User: A loop glutamate, ringed by heavy-chain side chains, marks this site on a tetratricopeptide repeat protein from Bacteria candidate phyla.

The target is: MGLVFLLLLATLACSQKKSAQDYFNEGAKCFEKGEFDRAIEFYNKGIAQAPGSAVGYNLLGMAYRFKFNQSGKKEWRDKEIESFKKSIELEPDFVPALVNLGATFYYSGDKKKAASYFKHALEVMPNHPEAEQLKKMIVEGSEE

The starting antibody Fv is: VH: EVQLVQSGAEVKKPGESLKISCKGSGYPFTGDLIHWVRQAPGQRLEWMGSIHFEDDVPAYNQKFKDRFVFSLDTSVSTAYLQISSLKAEDTAVYYCARLFDGAFVYWGQGTTVTVSS VL: DIQMTQSPSSVSASVGDRVTITCSASQGGKNTFNWYQQKPGKAPKLLIYHASVLRSGVPSRFSGSGSGTDFTLTISSLQPEDFATYYCQYYNSSGDTFGGGTKLEIK

Structure prediction before any mutation:
């Protein structure tokens, strides 16, 4: 069962001739059009082919963020957080993901946790173009 | 749809002042920053600094903290770059831009400034 | 401090050629590089973000990749509209966020 199933999946993947990068690019096109469900579908296909892609999980997190922005439903927020955390697990110094997850916690009211991620981002990129705003948010989290 | 529309070209003499506007529309959320980028003729893009839309607090690249002032009028969704005591080396195109997910995705069309005697 | 070098400063090439432009940083996350195209008299246009992700509307002949601290923009088959100046973006200790640029000219 497992071997035959694995061979079928490999055959289907070869016949499709789409790379993980192709799926990420297709998902990004959908995201930019506001088609977040389709973006999520393509991003998940890309991740299935490249499960070690920190970029893929960051893209997925942004799509879940915009799903949350549309509905306010907790399930989308939870998936957003999970995706950004996985991105950081795969690439601990990936500044876009650190800033994104920090922003998620900041605007969700957990300014102390947000400050931790913003501090990490600034340790990697002290001259980040938005460094002064991040520093202010870090101070807010220290006072909370 | 996010748009950034800048004021028109300026021709000035050394010692004069000018004020460039950057009007935004279609902003996806509050709490964003407007960035300023300079490009002298034949030169690279230079990040000048930014201003936060809600609290009107600027941040400057060290190179641009003298004579360059960022300001904001939130009532008309407009950011301003003011340059005083103009010098010939201020001749450049000035862009406003917005950062999204680590990249400058949205750009104004640019304002050409010429400073000559 | 992060040092960033973009090379070459100019390239002369023909329609149909493959062109590679390189940006190197002394340190930093491998996926934090972006690429921009700028035509004379126009604002920069984002082509590629997170080292490899194409902006919507960017033709598939453009690709980006990173390896450690070296990052490349590749145009697989030049078209007439691709003659422009290309900038990489990363952050450095002096506040410079953009590379020096690569001017791509028709031969």
């Amino acid at each position: 069962m497992g071997l035959v199933f694995l061979l079928l999946l490999a055959t289907l993947a070869c016949s499709q001739k789409k790379s993980a990068q192709d799926y990420f690019n297709e998902g990004a096109k959908c995201f930019e059009k506001g088609e977040f469900d389709r973006a999520i579908e393509f991003y998940n296909k890309g991740i299935a082919q490249a499960p070690g892609s920190a970029v893929g999980y960051n893209l997925l997190g942004m799509a879940y963020r915009f799903k949350f922005n549309q509905s306010g439903k907790k399930e989308w927020r939870d998936k957003e957080i999970e995706s950004f955390k996985k991105s950081i697990e795969l690439e601990p110094d990936f500044v876009p993901a650190l800033v994104n997850l920090g922003a998620t916690f900041y605007y969700s009211g957990d300014k102390k946790k947000a400050a931790s991620y913003f501090k990490h981002a600034l340790e990697v990129m002290p001259n980040h173009p938005e460094a002064e705003q991040l520093k202010k948010m870090i101070v807010e989290g220290s006072e909370e | 749809e996010v748009q950034l529309v800048q004021s028109g070209a300026e021709v000035k003499k050394p010692g004069e002042s000018l004020k460039i506007s950057c009007k935004g529309s279609g902003y996806p959320f509050t709490g964003d920053l407007i960035h300023w980028v300079r490009q002298a003729p034949g030169q690279r893009l230079e990040w000048m600094g930014s201003i936060h839309f809600e609290d009107d607090v600027p941040a400057y690249n060290q190179k641009f903290k003298d004579r360059f002032v960022f300001s904001l009028d939130t009532s008309v969704s407009t950011a301003y770059l003011q340059i005083s005591s103009l010098k010939a080396e201020d001749t450049a195109v000035y862009y406003c831009a917005r950062l999204f997910d680590g990249a400058f995705v949205y750009w104004g069309q640019g304002t050409t400034v010429t400073v000559s005697s | 401090d992060i040092q960033m070098t973009q090379s070459p400063s100019s390239v002369s090439a023909s329609v149909g050629d493959r062109v590679t432009i390189t940006c190197s940083a002394s340190q930093g996350g491998k996926n934090t590089f972006n690429w921009y195209q700028q035509k004379p008299g126009k604002a920069p246009k984002l082509l590629i973000y997170h080292a490899s992700v194409l902006r919507s509307g960017v033709p598939s002949r453009f690709s980006g990749s990173g390896s450690g601290t070296d990052f490349t923009l590749t145009i697989s088959s030049l078209q007439p509209e691709d003659f422009a100046t290309y900038y990489c973006q990363y952050y450095n200790s002096s506040g410079d966020t953009f590379g020096g640029g690569t001017k791509l000219e028709i031969k």

Expert: That is the target's Glu130, with numbering sequential along each chain. All structures and binding effects here are predictions from modelled interfaces, not measurements.

User: Heavy Leu33 rests against the target's Glu130 and Gln133, light Tyr49 against Leu59, and light Leu54 against Asn25. Say whether heavy L33H + light Y49K + light L54T hurts or helps binding.

Expert: It hurts badly in the prediction. Thr54 adds a hydrogen bond to Asn25, but His33 loses Gln133, Lys49 loses Leu59, and the antibody shifts. Lysine probably suits that hydrophobic spot poorly.

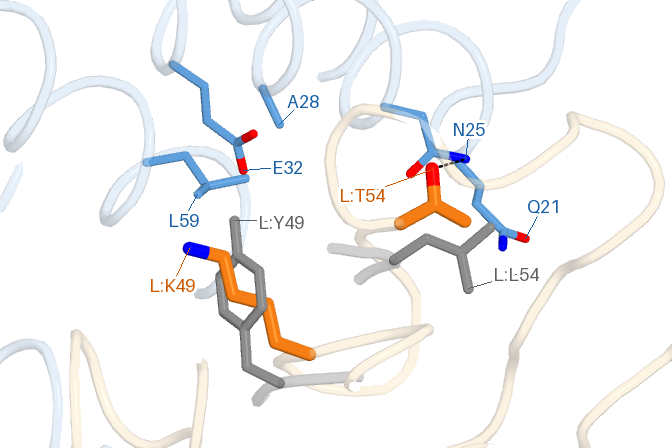
Light L54T and Y49K near the target's Asn25 and Leu59, with old side chains gray, new ones orange and target residues blue. These views use one predicted model apiece and draw its polar contacts as dashes; the text counts only contacts that most of the models share.

User: Heavy Ser50 grazes the target's Pro129, and light Arg55 forms a salt bridge with Glu32. If I introduce heavy S50L + light R55A, does binding go down?

Expert: Yes, predicted binding drops sharply, with no reliable placement. Alanine cannot keep the salt bridge, and leucine may crowd Pro129.

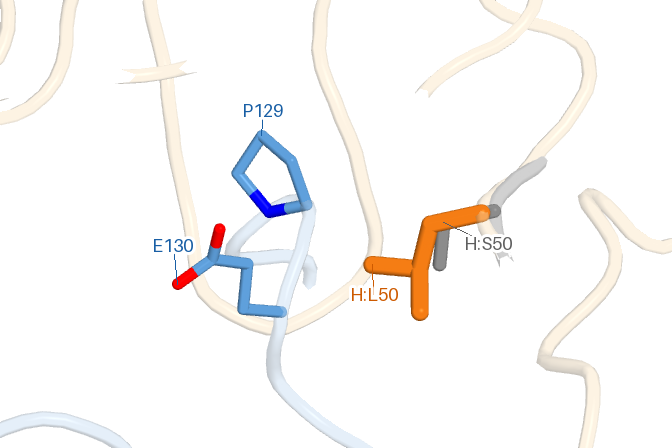
Heavy S50L, overlaid on the earlier pose, near the target's Pro129 and Glu130.

User: Light Val53 touches the target's Leu59, and light Tyr91 lies against Met125, His128 and Pro129. How would binding shift with light V53T + Y91W?

Expert: It would likely weaken greatly, and the docking becomes uncertain. Threonine may be too polar beside Leu59, or tryptophan too bulky.

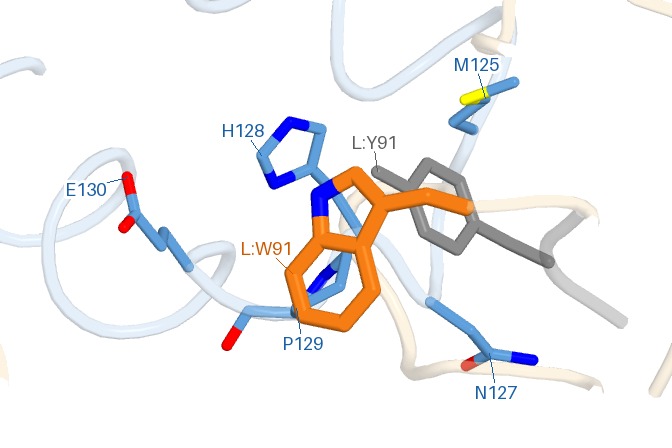
Light Y91W, overlaid on the earlier pose, near the target's Met125, His128 and Pro129.

User: Light Gly29 skims the target's Glu91 and Asp93, and light Ser93 skims Asn127. Light Asn31 contacts Val55 and Phe94 and hydrogen-bonds to Glu91. Does light G29E + N31Q + S93N improve binding?

Expert: No, predicted binding is far worse, without a dependable pose. The new glutamate may be repelled by those acidic neighbours.

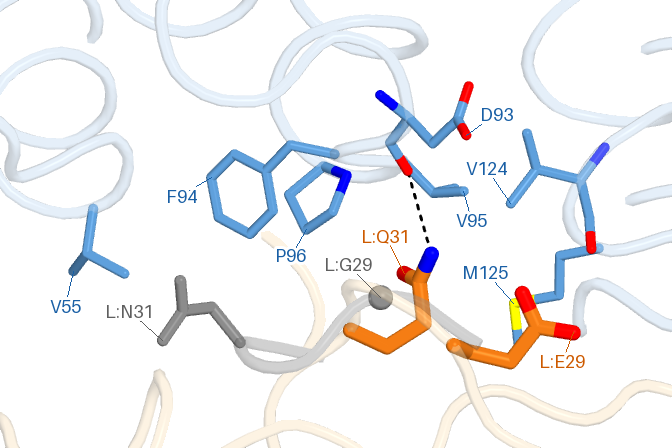
Light N31Q and G29E near the target's Val55, Asp93 and Phe94.

User: Heavy Val57 has no lasting target contact, and light Ser94 only brushes the target's Asn127. Say whether heavy V57T + light S94T hurts or helps.

Expert: It is predicted to hurt severely, leaving the placement unresolved. Such sparse contacts don't explain why.

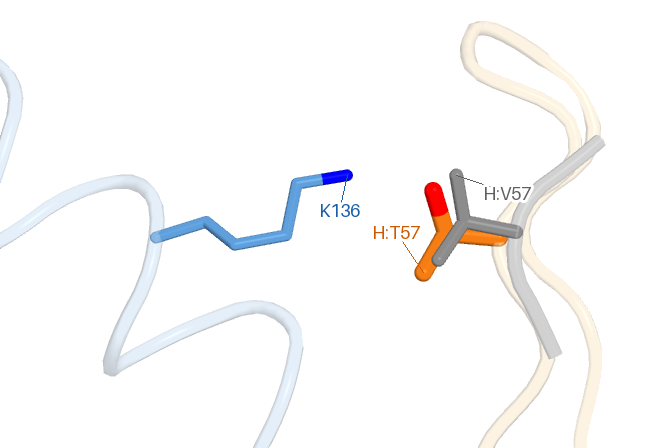
Heavy V57T, overlaid on the earlier pose, near the target's Lys136.

User: Heavy Leu99 meets the target's Glu130, light Ser52 hydrogen-bonds to Gln21, and light Ser93 skims Asn127. If I introduce heavy L99Y + light S52A + light S93V, does binding go down?

Expert: No, predicted binding goes up, and this variant becomes the working design. Tyr99 spans His128, Pro129 and Glu130, Ala52 keeps the backbone bond to Gln21, and Val93 makes one to Asn127. Light Lys30 gains a salt bridge to the target's Asp93, while light Asn31 loses its contacts. The ring's wider coverage plausibly helps, though no swap is tested alone.

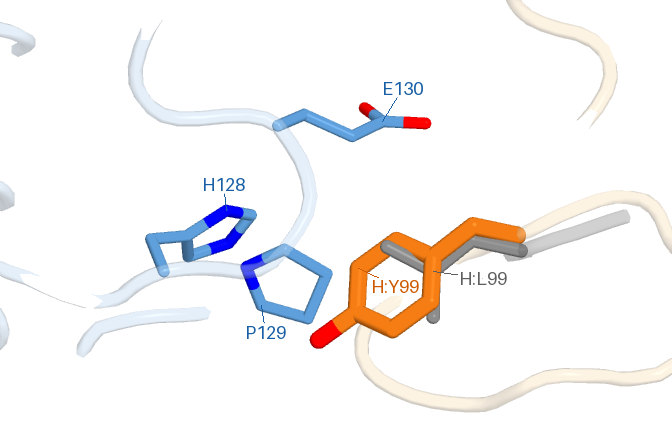
Heavy L99Y beside the target's His128, Pro129 and Glu130.

User: Light Ala52 has that bond to Gln21. Light Ser56 touches the target's Lys29 and Glu32, with a backbone hydrogen bond to the latter. How would binding shift with light A52N + S56H?

Expert: It would likely weaken considerably. Asn52 lies against Gln21 and His56 reaches Lys33, but the backbone bond to Glu32 disappears. Larger side chains may fit this stretch poorly.

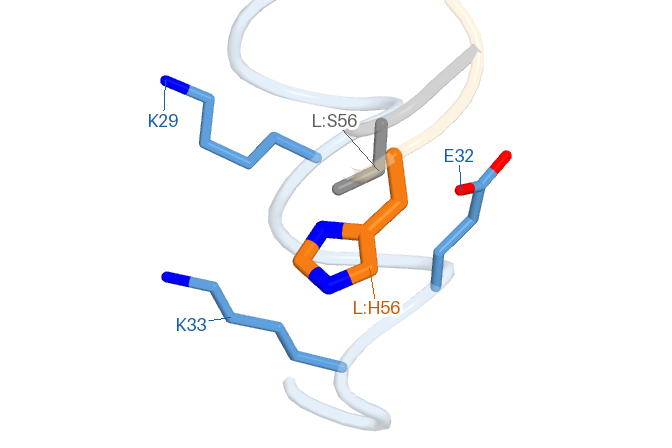
Light S56H beside the target's Lys29, Glu32 and Lys33.

User: Heavy Thr30 makes no consistent contact, and light Tyr91 now touches the target's Met125 and Pro129. Does heavy T30D + light Y91H improve binding?

Expert: Yes, the prediction improves, and both swaps join the working design. Asp30 forms a salt bridge with the target's Arg65, while His91 keeps only Met125. Light Val53 regains Leu59, and light Lys30 loses Asp93. The new charge pair may contribute, though the swaps' effects can't be separated.

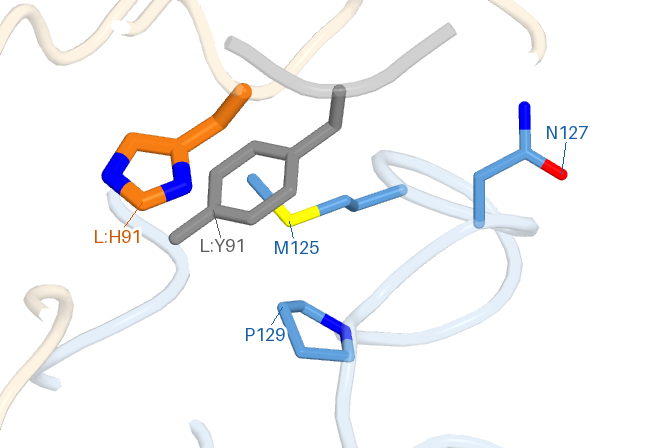
Light Y91H near the target's Met125, Asn127 and Pro129.

User: Light Lys30 touches the target's Glu91, light His50 covers Val55, Phe94 and Pro96, and light Leu54 meets Asn25. Say whether light K30D + H50P + L54K hurts or helps.

Expert: It hurts heavily in the model, which finds no convincing pose. Aspartate may repel Glu91, and proline could distort the loop over that hydrophobic patch.

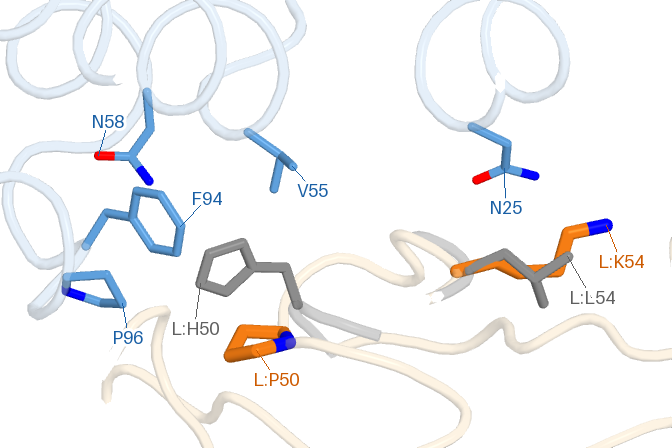
Light H50P and L54K, overlaid on the earlier pose, near the target's Asn25, Val55, Phe94 and Pro96.

User: Heavy Leu33 contacts the target's Glu130 and Gln133, heavy Ala59 contacts Glu132, and light Val93 now just grazes Asn127. If I introduce heavy L33Y + heavy A59L + light V93T, does binding go down?

Expert: Yes, it is expected to fall steeply. All keep their partners, so the cause is unclear, although heavy Asp32 comes close to the like-charged Glu130.

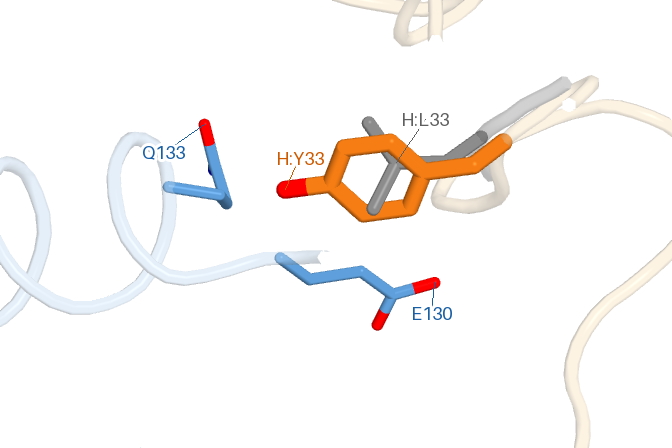
Heavy L33Y beside the target's Glu130 and Gln133.

User: Heavy Tyr99 covers the target's His128, Pro129 and Glu130, and light Arg55 pairs with Glu32. How would binding shift with heavy Y99F + light R55K?

Expert: It would likely weaken. The contacts persist, salt bridge included, so they offer no explanation. Tyrosine's hydroxyl or arginine's broader charged group may matter.

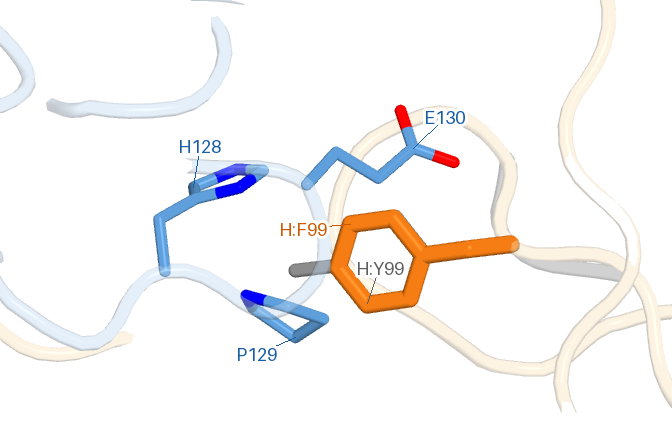
Heavy Y99F beside the target's His128, Pro129 and Glu130.

User: Heavy Asp101 hydrogen-bonds to the target's Asn58 and Asn100, and light Val93 grazes Asn127. Does heavy D101G + light V93I improve binding?

Expert: No, predicted binding is much worse, and no pose is trustworthy. Glycine has no side chain to accept those hydrogen bonds, a likely cost.

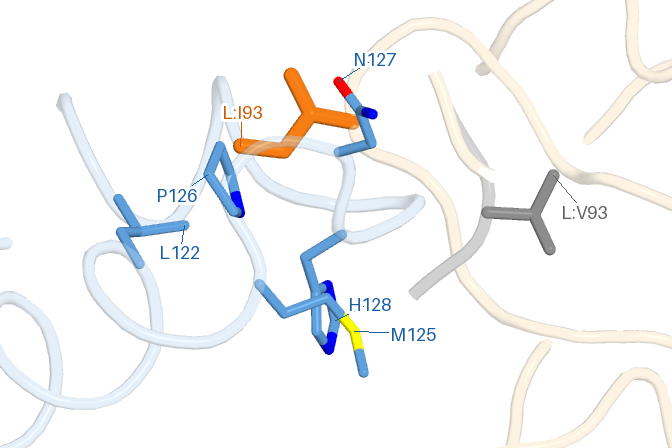
Light V93I, overlaid on the earlier pose, near the target's Pro126 and Asn127.

User: Heavy Ser50 skims the target's Pro129, heavy Phe100 nestles against Phe31, Met62 and Phe66, and light Ser56 meets Lys29 and Glu32. Say whether heavy S50G + heavy F100Y + light S56N hurts or helps.

Expert: It is predicted to hurt greatly, with the docking left in doubt. One possibility is that the hydrophobic patch accommodates a hydroxyl poorly.

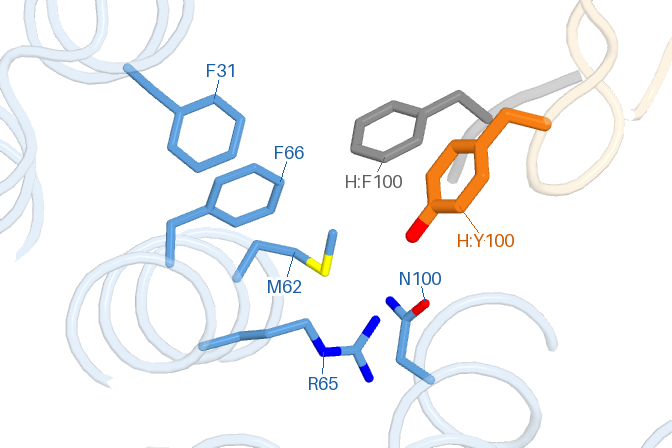
Heavy F100Y, overlaid on the earlier pose, near the target's Phe31, Met62 and Phe66.

User: Light Ala52 bonds to the target's Gln21, light Val53 touches Leu59, and light Arg55 pairs with Glu32. If I introduce light A52S + V53T + R55Q, does binding go down?

Expert: Yes, predicted binding drops sharply, with no settled placement. Ser52 merely restores the starting residue, so the lost charge or the added polarity beside Leu59 seems more likely responsible.

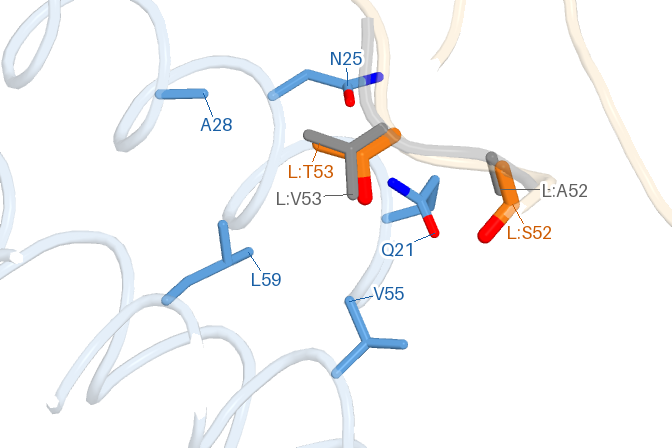
Light V53T and A52S, overlaid on the earlier pose, near the target's Gln21 and Leu59.

User: Heavy Phe29 leans on the target's Phe66, and heavy Phe100 on Phe31, Met62 and Phe66. How would binding shift with heavy F29L + F100L?

Expert: It would likely weaken. Neither leucine stays in contact, suggesting that this patch needs the reach and flat face of an aromatic ring.

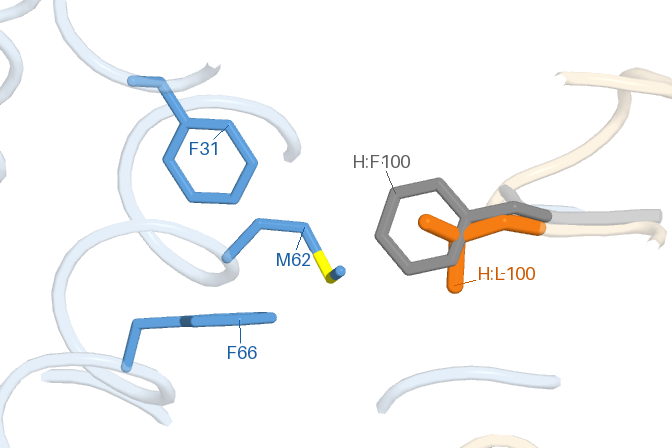
Heavy F100L near the target's Phe31, Met62 and Phe66.

User: Heavy Phe29 touches the target's Phe66, heavy His52 touches Gln133, and heavy Tyr99 covers His128, Pro129 and Glu130. Does heavy F29R + H52N + Y99H improve binding?

Expert: No, predicted binding is far worse, and the pose is uncertain. Arginine may be repelled by the target's Arg65, and the smaller side chains may cover less surface.

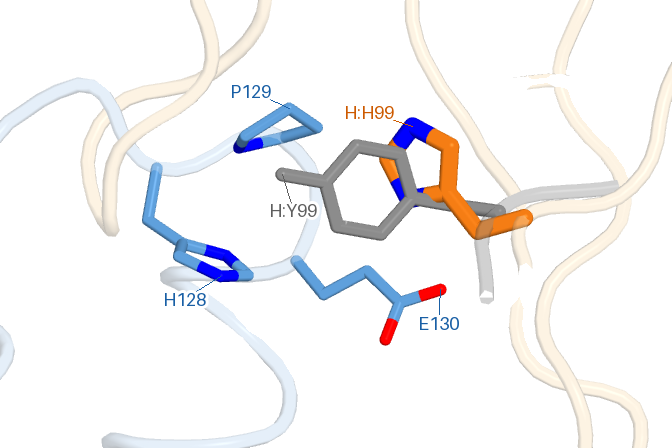
Heavy Y99H, overlaid on the earlier pose, near the target's His128, Pro129 and Glu130.

User: Which design comes out best, and what does this target want?

Expert: The best carries heavy T30D + L99Y and light S52A + Y91H + S93V. It has a confidently modelled interface and is predicted to bind far better than the start.

Its sequence is: VH: EVQLVQSGAEVKKPGESLKISCKGSGYPFDGDLIHWVRQAPGQRLEWMGSIHFEDDVPAYNQKFKDRFVFSLDTSVSTAYLQISSLKAEDTAVYYCARYFDGAFVYWGQGTTVTVSS VL: DIQMTQSPSSVSASVGDRVTITCSASQGGKNTFNWYQQKPGKAPKLLIYHAAVLRSGVPSRFSGSGSGTDFTLTISSLQPEDFATYYCQYHNVSGDTFGGGTKLEIK

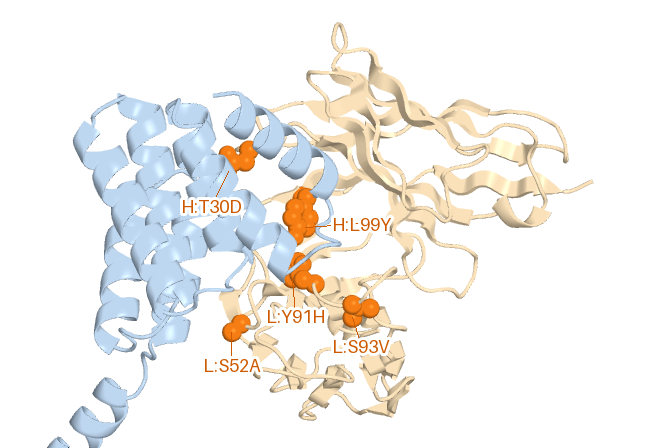
The final complex, target pale blue and binder pale orange, with side chains that differ from the start as orange spheres.

Since the swaps come in groups, each position's role is an inference. On the heavy chain, the predictions favor aromatic Phe29 and Phe100 against the target's Phe66 patch, and Tyr99, His35 and Leu33 around Glu130. They also favor acidic side chains, with Asp30 facing Arg65, Asp55 facing Lys136, and Asp101 bonding to Asn58 and Asn100.

On the light chain, they favor Arg55 opposite the target's Glu32, hydrophobic Val53 on Leu59, His50 over Phe94, and His91 on Met125. Small residues at light 52 and 56 suit the backbone bonds to Gln21 and Glu32.

They argue against acidic side chains near the target's Glu91, added polarity on its hydrophobic patches, rings at heavy 33, and removing the charge at light 55 or heavy 101.